Editing a minibinder against a DUF5776 domain

The binder covers a patch of strands, loops and short helices on a DUF5776 domain-containing protein from Lactobacillales, where aromatic side chains lie among charged ones. Every structure here is computed, and every judgment of binding comes from those models, not from experiment.

Target: VDSSDYTDGYYAVDKQNDDKYYRVIRHRGIVIYNSPIFDKKHAVGKIGSNSRIKVEKVVHYKGITRLYIGHGRYITANETWVNKE

Starting binder: SEEEEERRKRELVRLLGAMSADELFVFLRRYSSEEDRTVRRIVAEIGGMPPSSRRERIAEMMKTWSDEQIEELLEQALRARRRKRRRRRRLQ

Predicted starting complex, target first:
């Protein structure tokens, strides 16, 4: 299986993506998780559409990336759901 | 919207059920608290099932996934299928 088929569309691990604000562009908002594992039991909050959040760093996770927002919390790194400002 | 969400779930079940064990592993490990070797065992078990049994098993697993993750995974699975079709066409 070619992993490149499954990783496109996520913010890369790169310092230019760290310490930046990202704006939620998904109309339904996004979920905050307390783990890079994005299942229901790790869901701890939500961020509404058009809200901004400070991202500390982009981290690798099982062939994609996650956005680490501090205090053990993670959000999606999907480029179509959040926009780096 | 309730009908649309059910449609997304059905489409995702069909897409995942048609994947190889290796491909399914790539997708399922992202949502599991289990170690990779456990996820590999689960996907091998699924791969040994008849198609309808595979879809039932995947639908049951999907009950622990959020609507956010179902939507994202459907997007990813469709992109992967499109890339494979383009790659095959280019090689011909």
């Amino acid at each position: 299986v070619d992993s490149s088929d499954y990783t496109d569309g996520y913010y890369a691990v790169d310092k230019q993506n760290d310490d930046k604000y990202y704006r939620v562009i998904r109309h339904r908002g996004i979920v905050i998780y307390n783990s890079p594992i994005f299942d229901k039991k790790h869901a701890v909050g939500k961020i509404g559409s058009n809200s901004r959040i400070k991202v500390e760093k982009v981290v690798h996770y099982k062939g994609i990336t996650r956005l680490y927002i501090g205090h053990g919390r993670y959000i999606t790194a999907n480029e179509t759901w959040v926009n780096k400002e | 919207s309730e009908e649309e969400e059910e449609r997304r779930k059905r489409e995702l079940v069909r897409l995942l059920g048609a994947m190889s064990a290796d491909e399914l592993f790539v997708f399922l490990r992202r949502y599991s608290s289990e170690e990779d070797r456990t996820v590999r065992r689960i996907v091998a078990e699924i791969g040994g099932m008849p198609p309808s049994s595979r879809r039932e098993r995947i639908a049951e697993m999907m009950k622990t996934w959020s609507d956010e993750q179902i939507e994202e995974l459907l997007e990813q699975a469709l992109r992967a299928r499109r890339r494979k079709r383009r790659r095959r066409r280019r090689l011909q």

The 92-residue binder meets this surface mainly through helices 2 and 5 and the loop leading into helix 5. Each mutant is made from, and compared with, the best design so far. Edits always refer to the binder.

Mutant 1. Y31I replaces a helix 2 tyrosine that rests against target Phe38. The edit is predicted to be harmless, though no improvement. Ile31 finds no steady partner, while binder Glu68 gains a salt bridge to target Arg26. The aromatic contact appears dispensable, and the starting design stays.

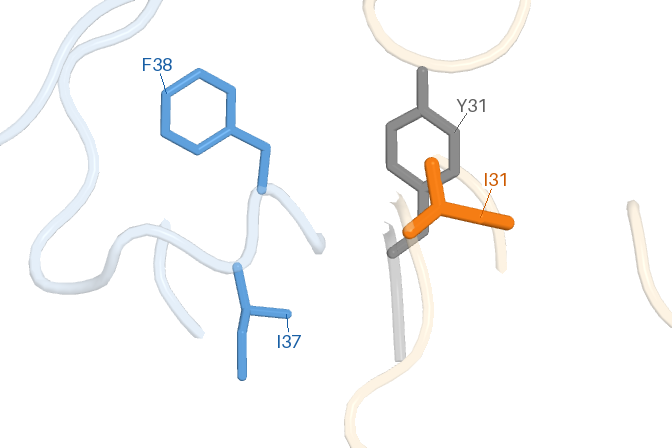
Y31I beside target Ile37 and Phe38, with the old side chain gray, the new one orange and target residues blue. Dashes in these pictures mark polar contacts in a single prediction; the text counts only contacts that most of the models share.

Mutant 2. S32Q and W65F alter loop residues that only graze the target, while E68R replaces a helix 5 glutamate that hydrogen-bonds to target Tyr33 and the Val31 backbone. Predicted binding is much weaker, and the model cannot place the binder reliably. Putting arginine near target Arg26 is a plausible cause, but the three edits cannot be separated.

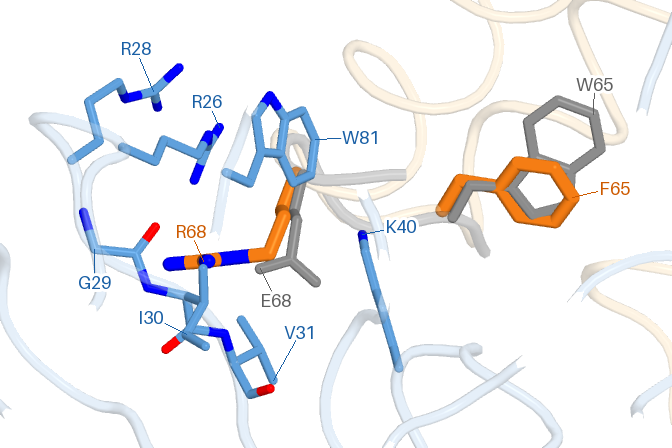
E68R and W65F overlaid on the earlier pose, near target Arg26, Val31, Lys40 and Trp81.

Mutant 3. S66Y changes the loop serine that hydrogen-bonds to target Tyr33. This is expected to reduce affinity. The new ring lies against target Val31, Tyr33, Lys40 and Ala43, but the hydrogen bond is gone, and binder Glu23 and Val26 lose target Tyr6. Bulk here may lever helix 2 out of position.

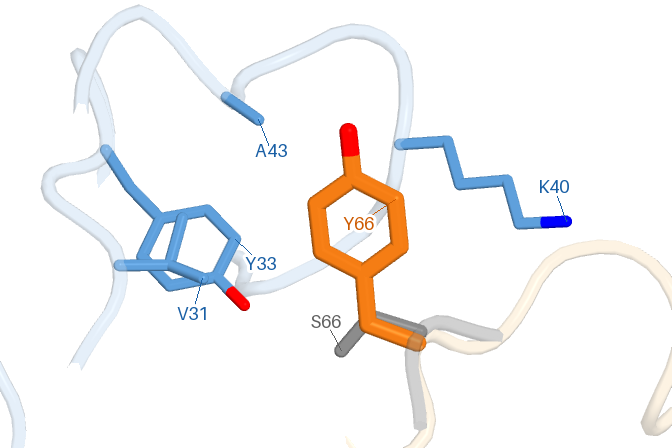
S66Y with target Val31, Tyr33, Lys40 and Ala43.

Mutant 4. E68F replaces the glutamate that lies against target Ile30, Val31 and Trp81 and hydrogen-bonds to Tyr33 and the Val31 backbone. The mutant is predicted to bind worse. Phe68 touches target Arg26, Ile30, Phe38, Thr76 and Trp81, yet makes neither hydrogen bond, and helix 2 again loses contacts with target Tyr6. Extra packing seems a poor substitute for these polar bonds.

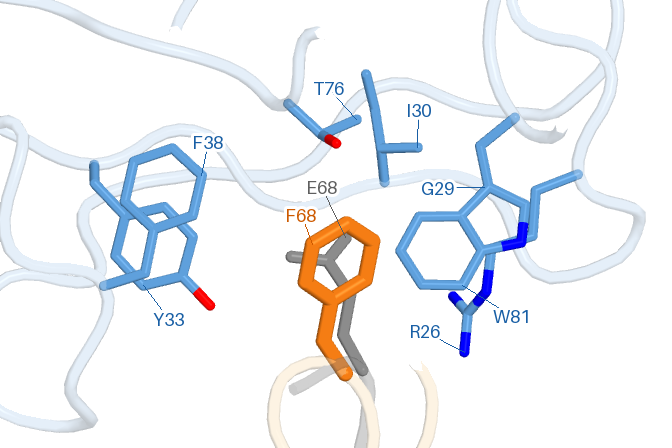
E68F among target Arg26, Ile30, Tyr33, Phe38 and Trp81.

Mutant 5. E5Q, E23Q and E75L neutralize three glutamates, which respectively pair with target Arg28, hydrogen-bond to Tyr6, and hydrogen-bond to Asn78 and Thr80. Predicted binding is weaker. Gln23 keeps its contacts, but Gln5 loses the salt bridge, and Leu75 merely rests on target Trp81. Binder Glu72 also lets go of target Asn78. The lost polar contacts probably matter, though no single edit can be blamed.

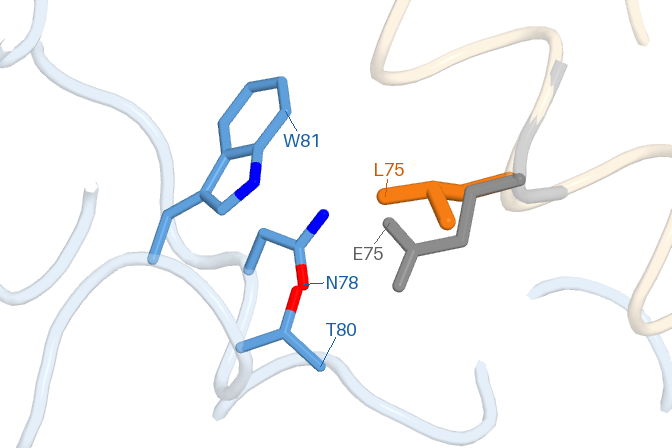
E75L near target Asn78, Thr80 and Trp81.

Mutant 6. E72D shortens a helix 5 acid that hydrogen-bonds to target Tyr10 and Asn78 and lies against Tyr10 and Trp81. It is expected to enhance affinity, and becomes part of the best design so far. Asp72 keeps the same partners, so the contacts do not explain the gain. Perhaps a shorter side chain gives up less freedom to make the same bonds.

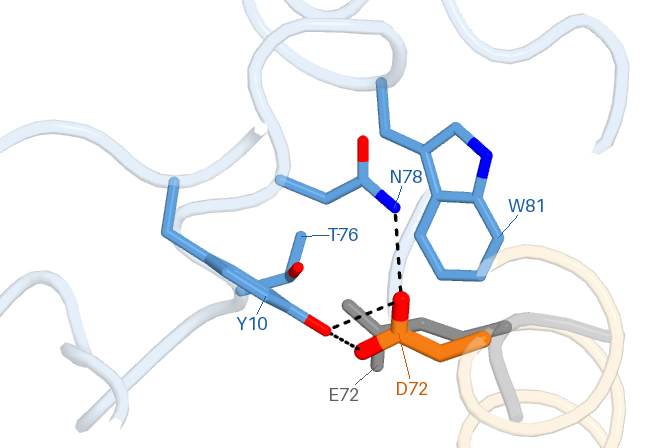
E72D with target Tyr10, Thr76, Asn78 and Trp81.

Mutant 7. R83T removes a helix 5 arginine that pairs with target Asp8 and hydrogen-bonds to the Asp5 backbone. Predicted binding is essentially unchanged, and the edit is not kept. Thr83 only brushes target Asp5. The salt bridge evidently adds little, as is common where water competes for the charges.

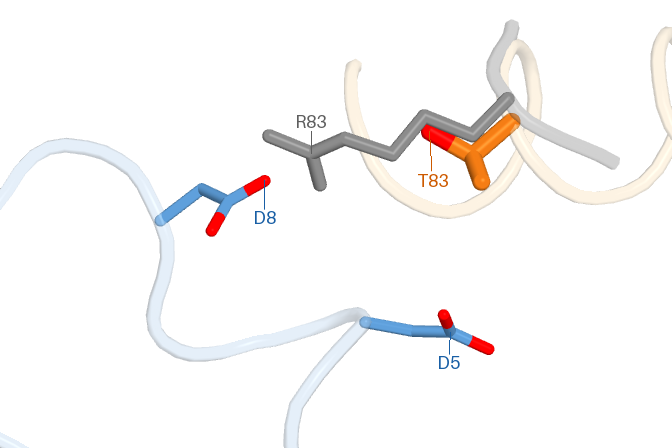
R83T beside target Asp5 and Asp8.

Mutant 8. E4R changes a residue with no steady target contact. R30Q replaces an arginine touching target Ile64 and the Tyr6 backbone, and T64P a threonine whose backbone bonds to that of target Lys40. The mutant scores above the best design so far, and all three edits are carried forward. Gln30 keeps only the Ile64 contact, Pro64 preserves the backbone bond, and binder Gln76 reaches the backbone of target Asp8. Proline may stiffen the loop usefully, but the credit cannot be assigned.

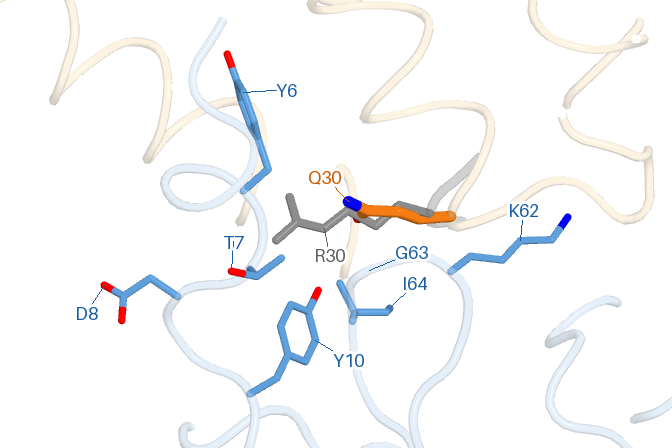
R30Q near target Tyr6, Gly63 and Ile64.

Mutant 9. E68D shortens the glutamate that now pairs with target Arg26 as well as bonding to Tyr33 and the Val31 backbone. The edit is predicted to be harmful. Asp68 retains the salt bridge and its contact with target Trp81 but loses both hydrogen bonds. Charge alone seems insufficient here without the reach.

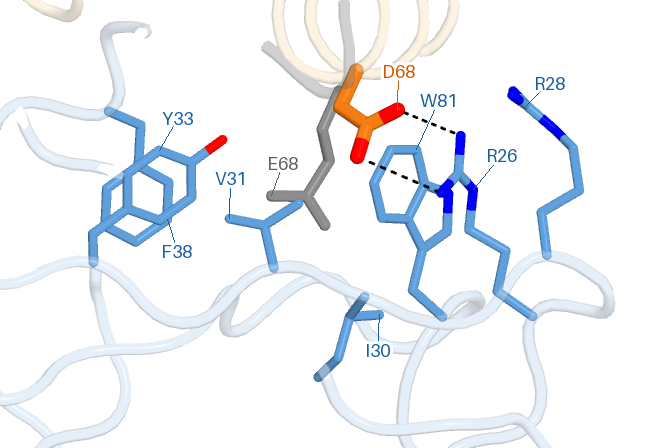
E68D with target Arg26, Val31, Tyr33 and Trp81.

Mutant 10. F27L, R29D and P64S alter residues that contact target Tyr6, Lys62 and the Lys40 backbone, respectively. The combination is expected to reduce affinity sharply. Leu27 still meets Tyr6, and Asp29 even forms a salt bridge with Lys62. However, Ser64 loses the backbone bond, and binder Ser66 and Glu68 shed contacts too. A loosened loop could be responsible, although the other edits may contribute.

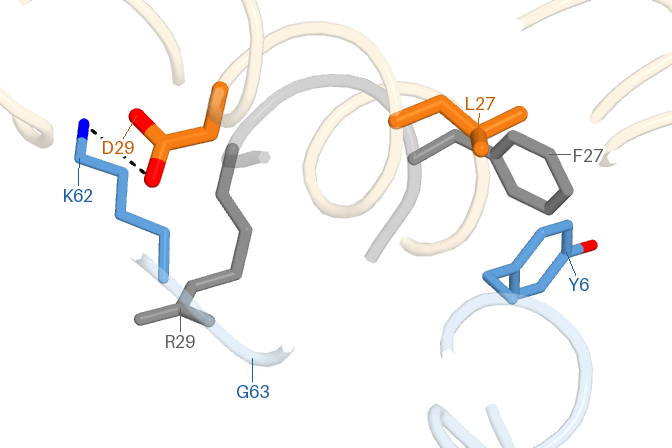
R29D and F27L with target Tyr6, Lys62 and Gly63.

Mutant 11. D22L changes a residue touching target Val1, K63R one whose backbone bonds to target Lys40, and E71R a glutamate paired with target Arg26 and Arg28. This mutant is predicted to bind far worse. Arg63 keeps its bond, Leu22 loses contact, and much of helix 2's hold on target Tyr6 disappears. Arg71 now faces two positive charges, making repulsion the likeliest cause, though it is not tested alone.

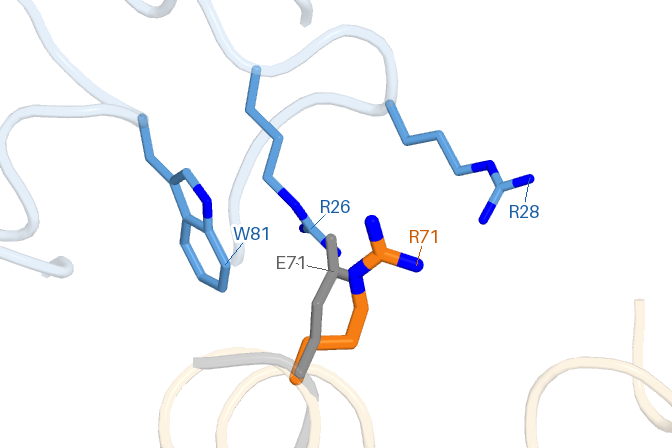
E71R beside target Arg26, Arg28 and Trp81.

Mutant 12. Q30R and S33G change residues touching target Ile64 and Ile37, respectively, and D72F replaces the aspartate bonded to target Tyr10 and Asn78. The result scores far below the best design so far, with no dependable bound arrangement. Earlier designs accommodate Arg30, so suspicion falls on the flexible glycine or on Phe72, which is bulky and cannot make the aspartate's hydrogen bonds.

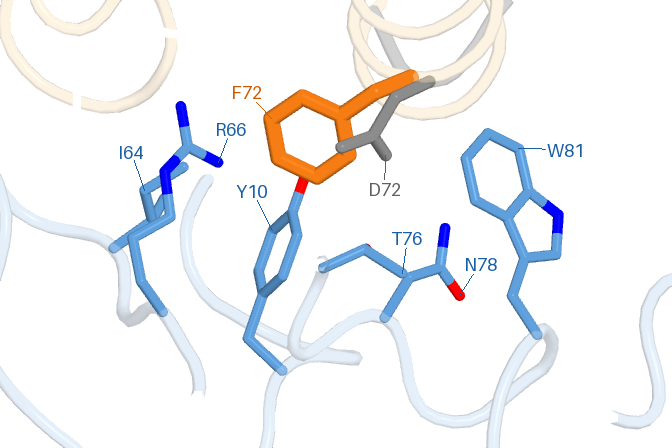
D72F overlaid on the earlier pose, among target Tyr10, Arg66, Asn78 and Trp81.

Mutant 13. R29W replaces a helix 2 arginine that lies along target Lys62 and hydrogen-bonds to its backbone. Predicted binding is stronger, and this becomes the best design so far. Trp29 rests on Lys62 and bonds to it through its own backbone, while binder Pro64 and Gln69 gain contacts with target Asp39 and Arg66, respectively. An indole probably suits the lysine's hydrocarbon stem and charged tip better than another positive side chain does.

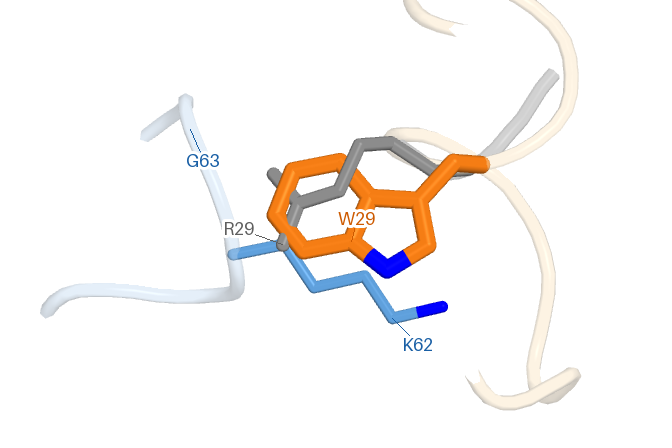
R29W against target Lys62 and Gly63.

Mutant 14. E5D shortens a glutamate that by now has no steady partner. S66T changes the serine bonded to target Tyr33 and the Phe38 backbone, and E68D shortens the acid spanning target Arg26, Val31 and Tyr33. Together they are predicted to be harmful. Asp5 pairs with target Arg28, and Thr66 keeps Tyr33 but loses Phe38. Asp68 drops both hydrogen bonds, as in mutant 9, which may be enough to explain the result.

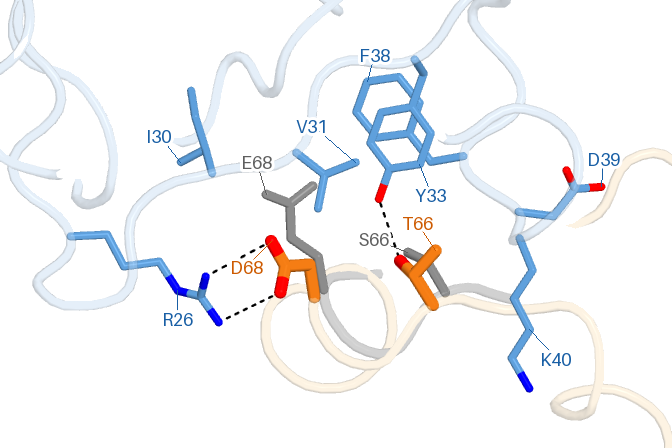
E68D and S66T with target Arg26, Val31, Tyr33, Phe38 and Lys40.

Mutant 15. E68D now comes alone, with Trp29 in place and the glutamate still contacting target Arg26, Val31, Tyr33 and Trp81. Again it is expected to reduce affinity. Only the Arg26 and Trp81 contacts survive, supporting the idea that this position needs glutamate's length.

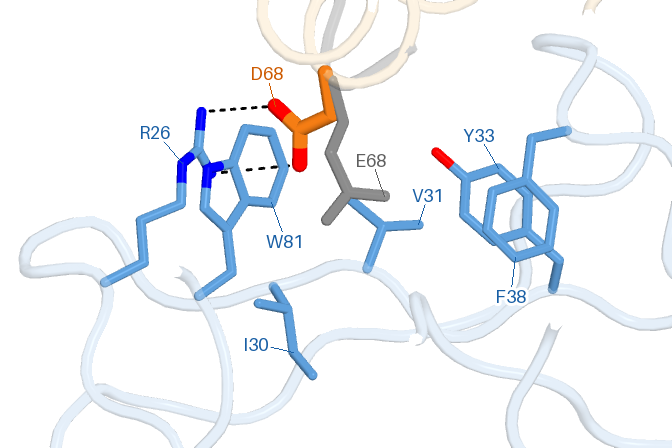
E68D near target Arg26, Ile30, Val31, Tyr33 and Trp81.

Mutant 16. D72A removes the carboxylate that bonds to target Tyr10 and Asn78. Predicted binding is far weaker. Ala72 touches only target Trp81, and binder Glu75 loses its bond to target Thr80. So large an effect from one edit suggests that the aspartate anchors this polar network.

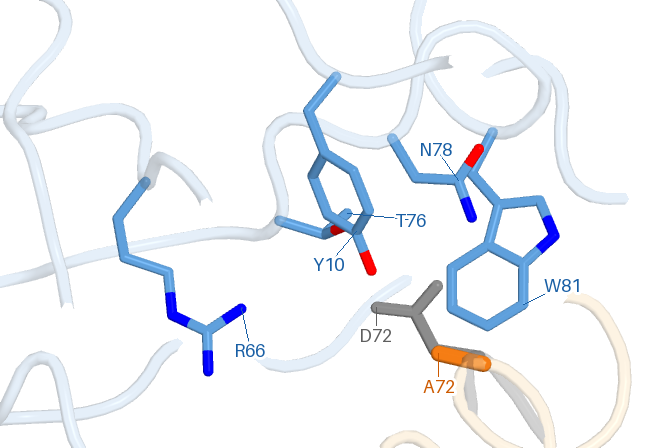
D72A with target Tyr10, Asn78 and Trp81.

Mutant 17. S66T adds a methyl group to the serine that bonds to target Tyr33 and the Phe38 backbone. It scores level with the best design so far and is not kept. Thr66 retains the Tyr33 bond and trades Phe38 for packing against target Asp39 and Lys40. A small hydroxyl side chain seems sufficient, which also points to E68D as the main liability in mutant 14.

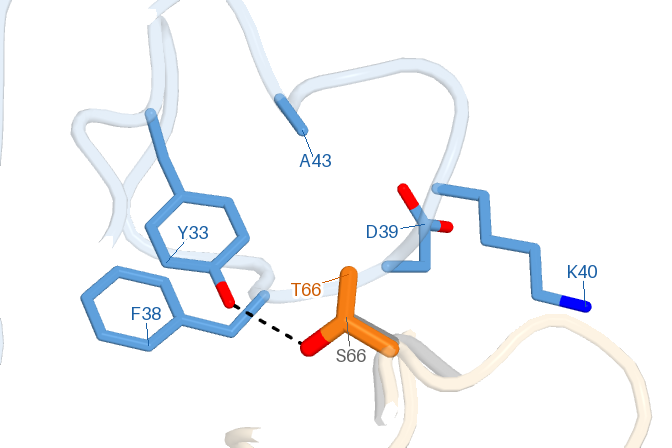
S66T beside target Tyr33, Phe38, Asp39 and Lys40.

Mutant 18. W29F shrinks the ring on target Lys62, P64S replaces the proline touching target Asp39 and Lys40, and E75S removes the acid bonded to target Asn78, Thr80 and Trp81. The mutant is predicted to bind worse. The binder shifts, leaving Phe29 and Ser64 in only glancing contact and Ser75 against target Tyr10. With three attachment points altered at once, their shares are unclear.

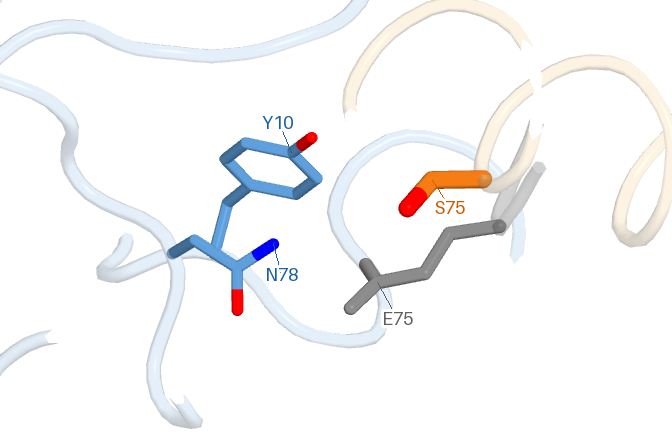
E75S near target Tyr10 and Asn78, with the old binder overlaid on the new pose.

The best design overall is mutant 13, carrying E4R, R29W, R30Q, T64P and E72D. It is predicted to bind far better than the starting design, and its interface is modelled with confidence.

Final binder: SEEREERRKRELVRLLGAMSADELFVFLWQYSSEEDRTVRRIVAEIGGMPPSSRRERIAEMMKPWSDEQIEDLLEQALRARRRKRRRRRRLQ

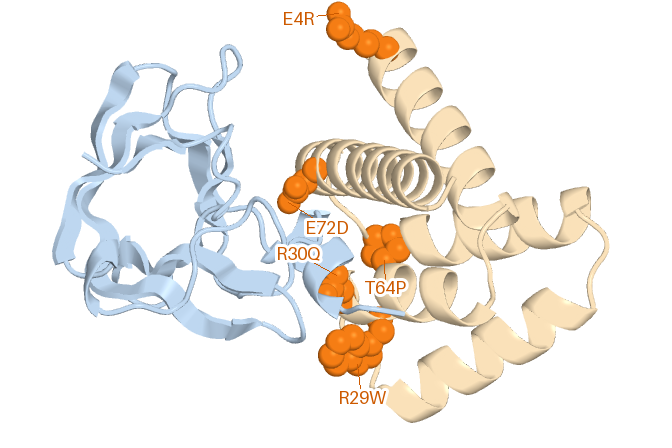
The final complex, with the target pale blue, the binder pale orange and side chains that differ from the start as orange spheres.

The predictions favor acids of the right length along binder helix 5, around target Trp81. Position 72 does best with aspartate, bonded to target Tyr10 and Asn78, while position 68 needs glutamate to reach target Tyr33 and the Val31 backbone. Binder Glu71, facing target Arg26 and Arg28, and Glu75, bonded to target Asn78 and Thr80, also look worth keeping, though both are changed only alongside other edits.

Elsewhere, the models prefer tryptophan at binder position 29 against target Lys62, and serine or threonine at 66 for target Tyr33. Binder Pro64, with its backbone bond to target Lys40, and the helix 2 contacts with target Tyr6 accompany the best result without being tested in isolation. Binder positions 31 and 83 are more forgiving. The predictions argue against positive charge opposite the target's Arg26 and Arg28, a bulky ring at binder position 66, and trading helix 5's hydrogen bonds for hydrophobic contact.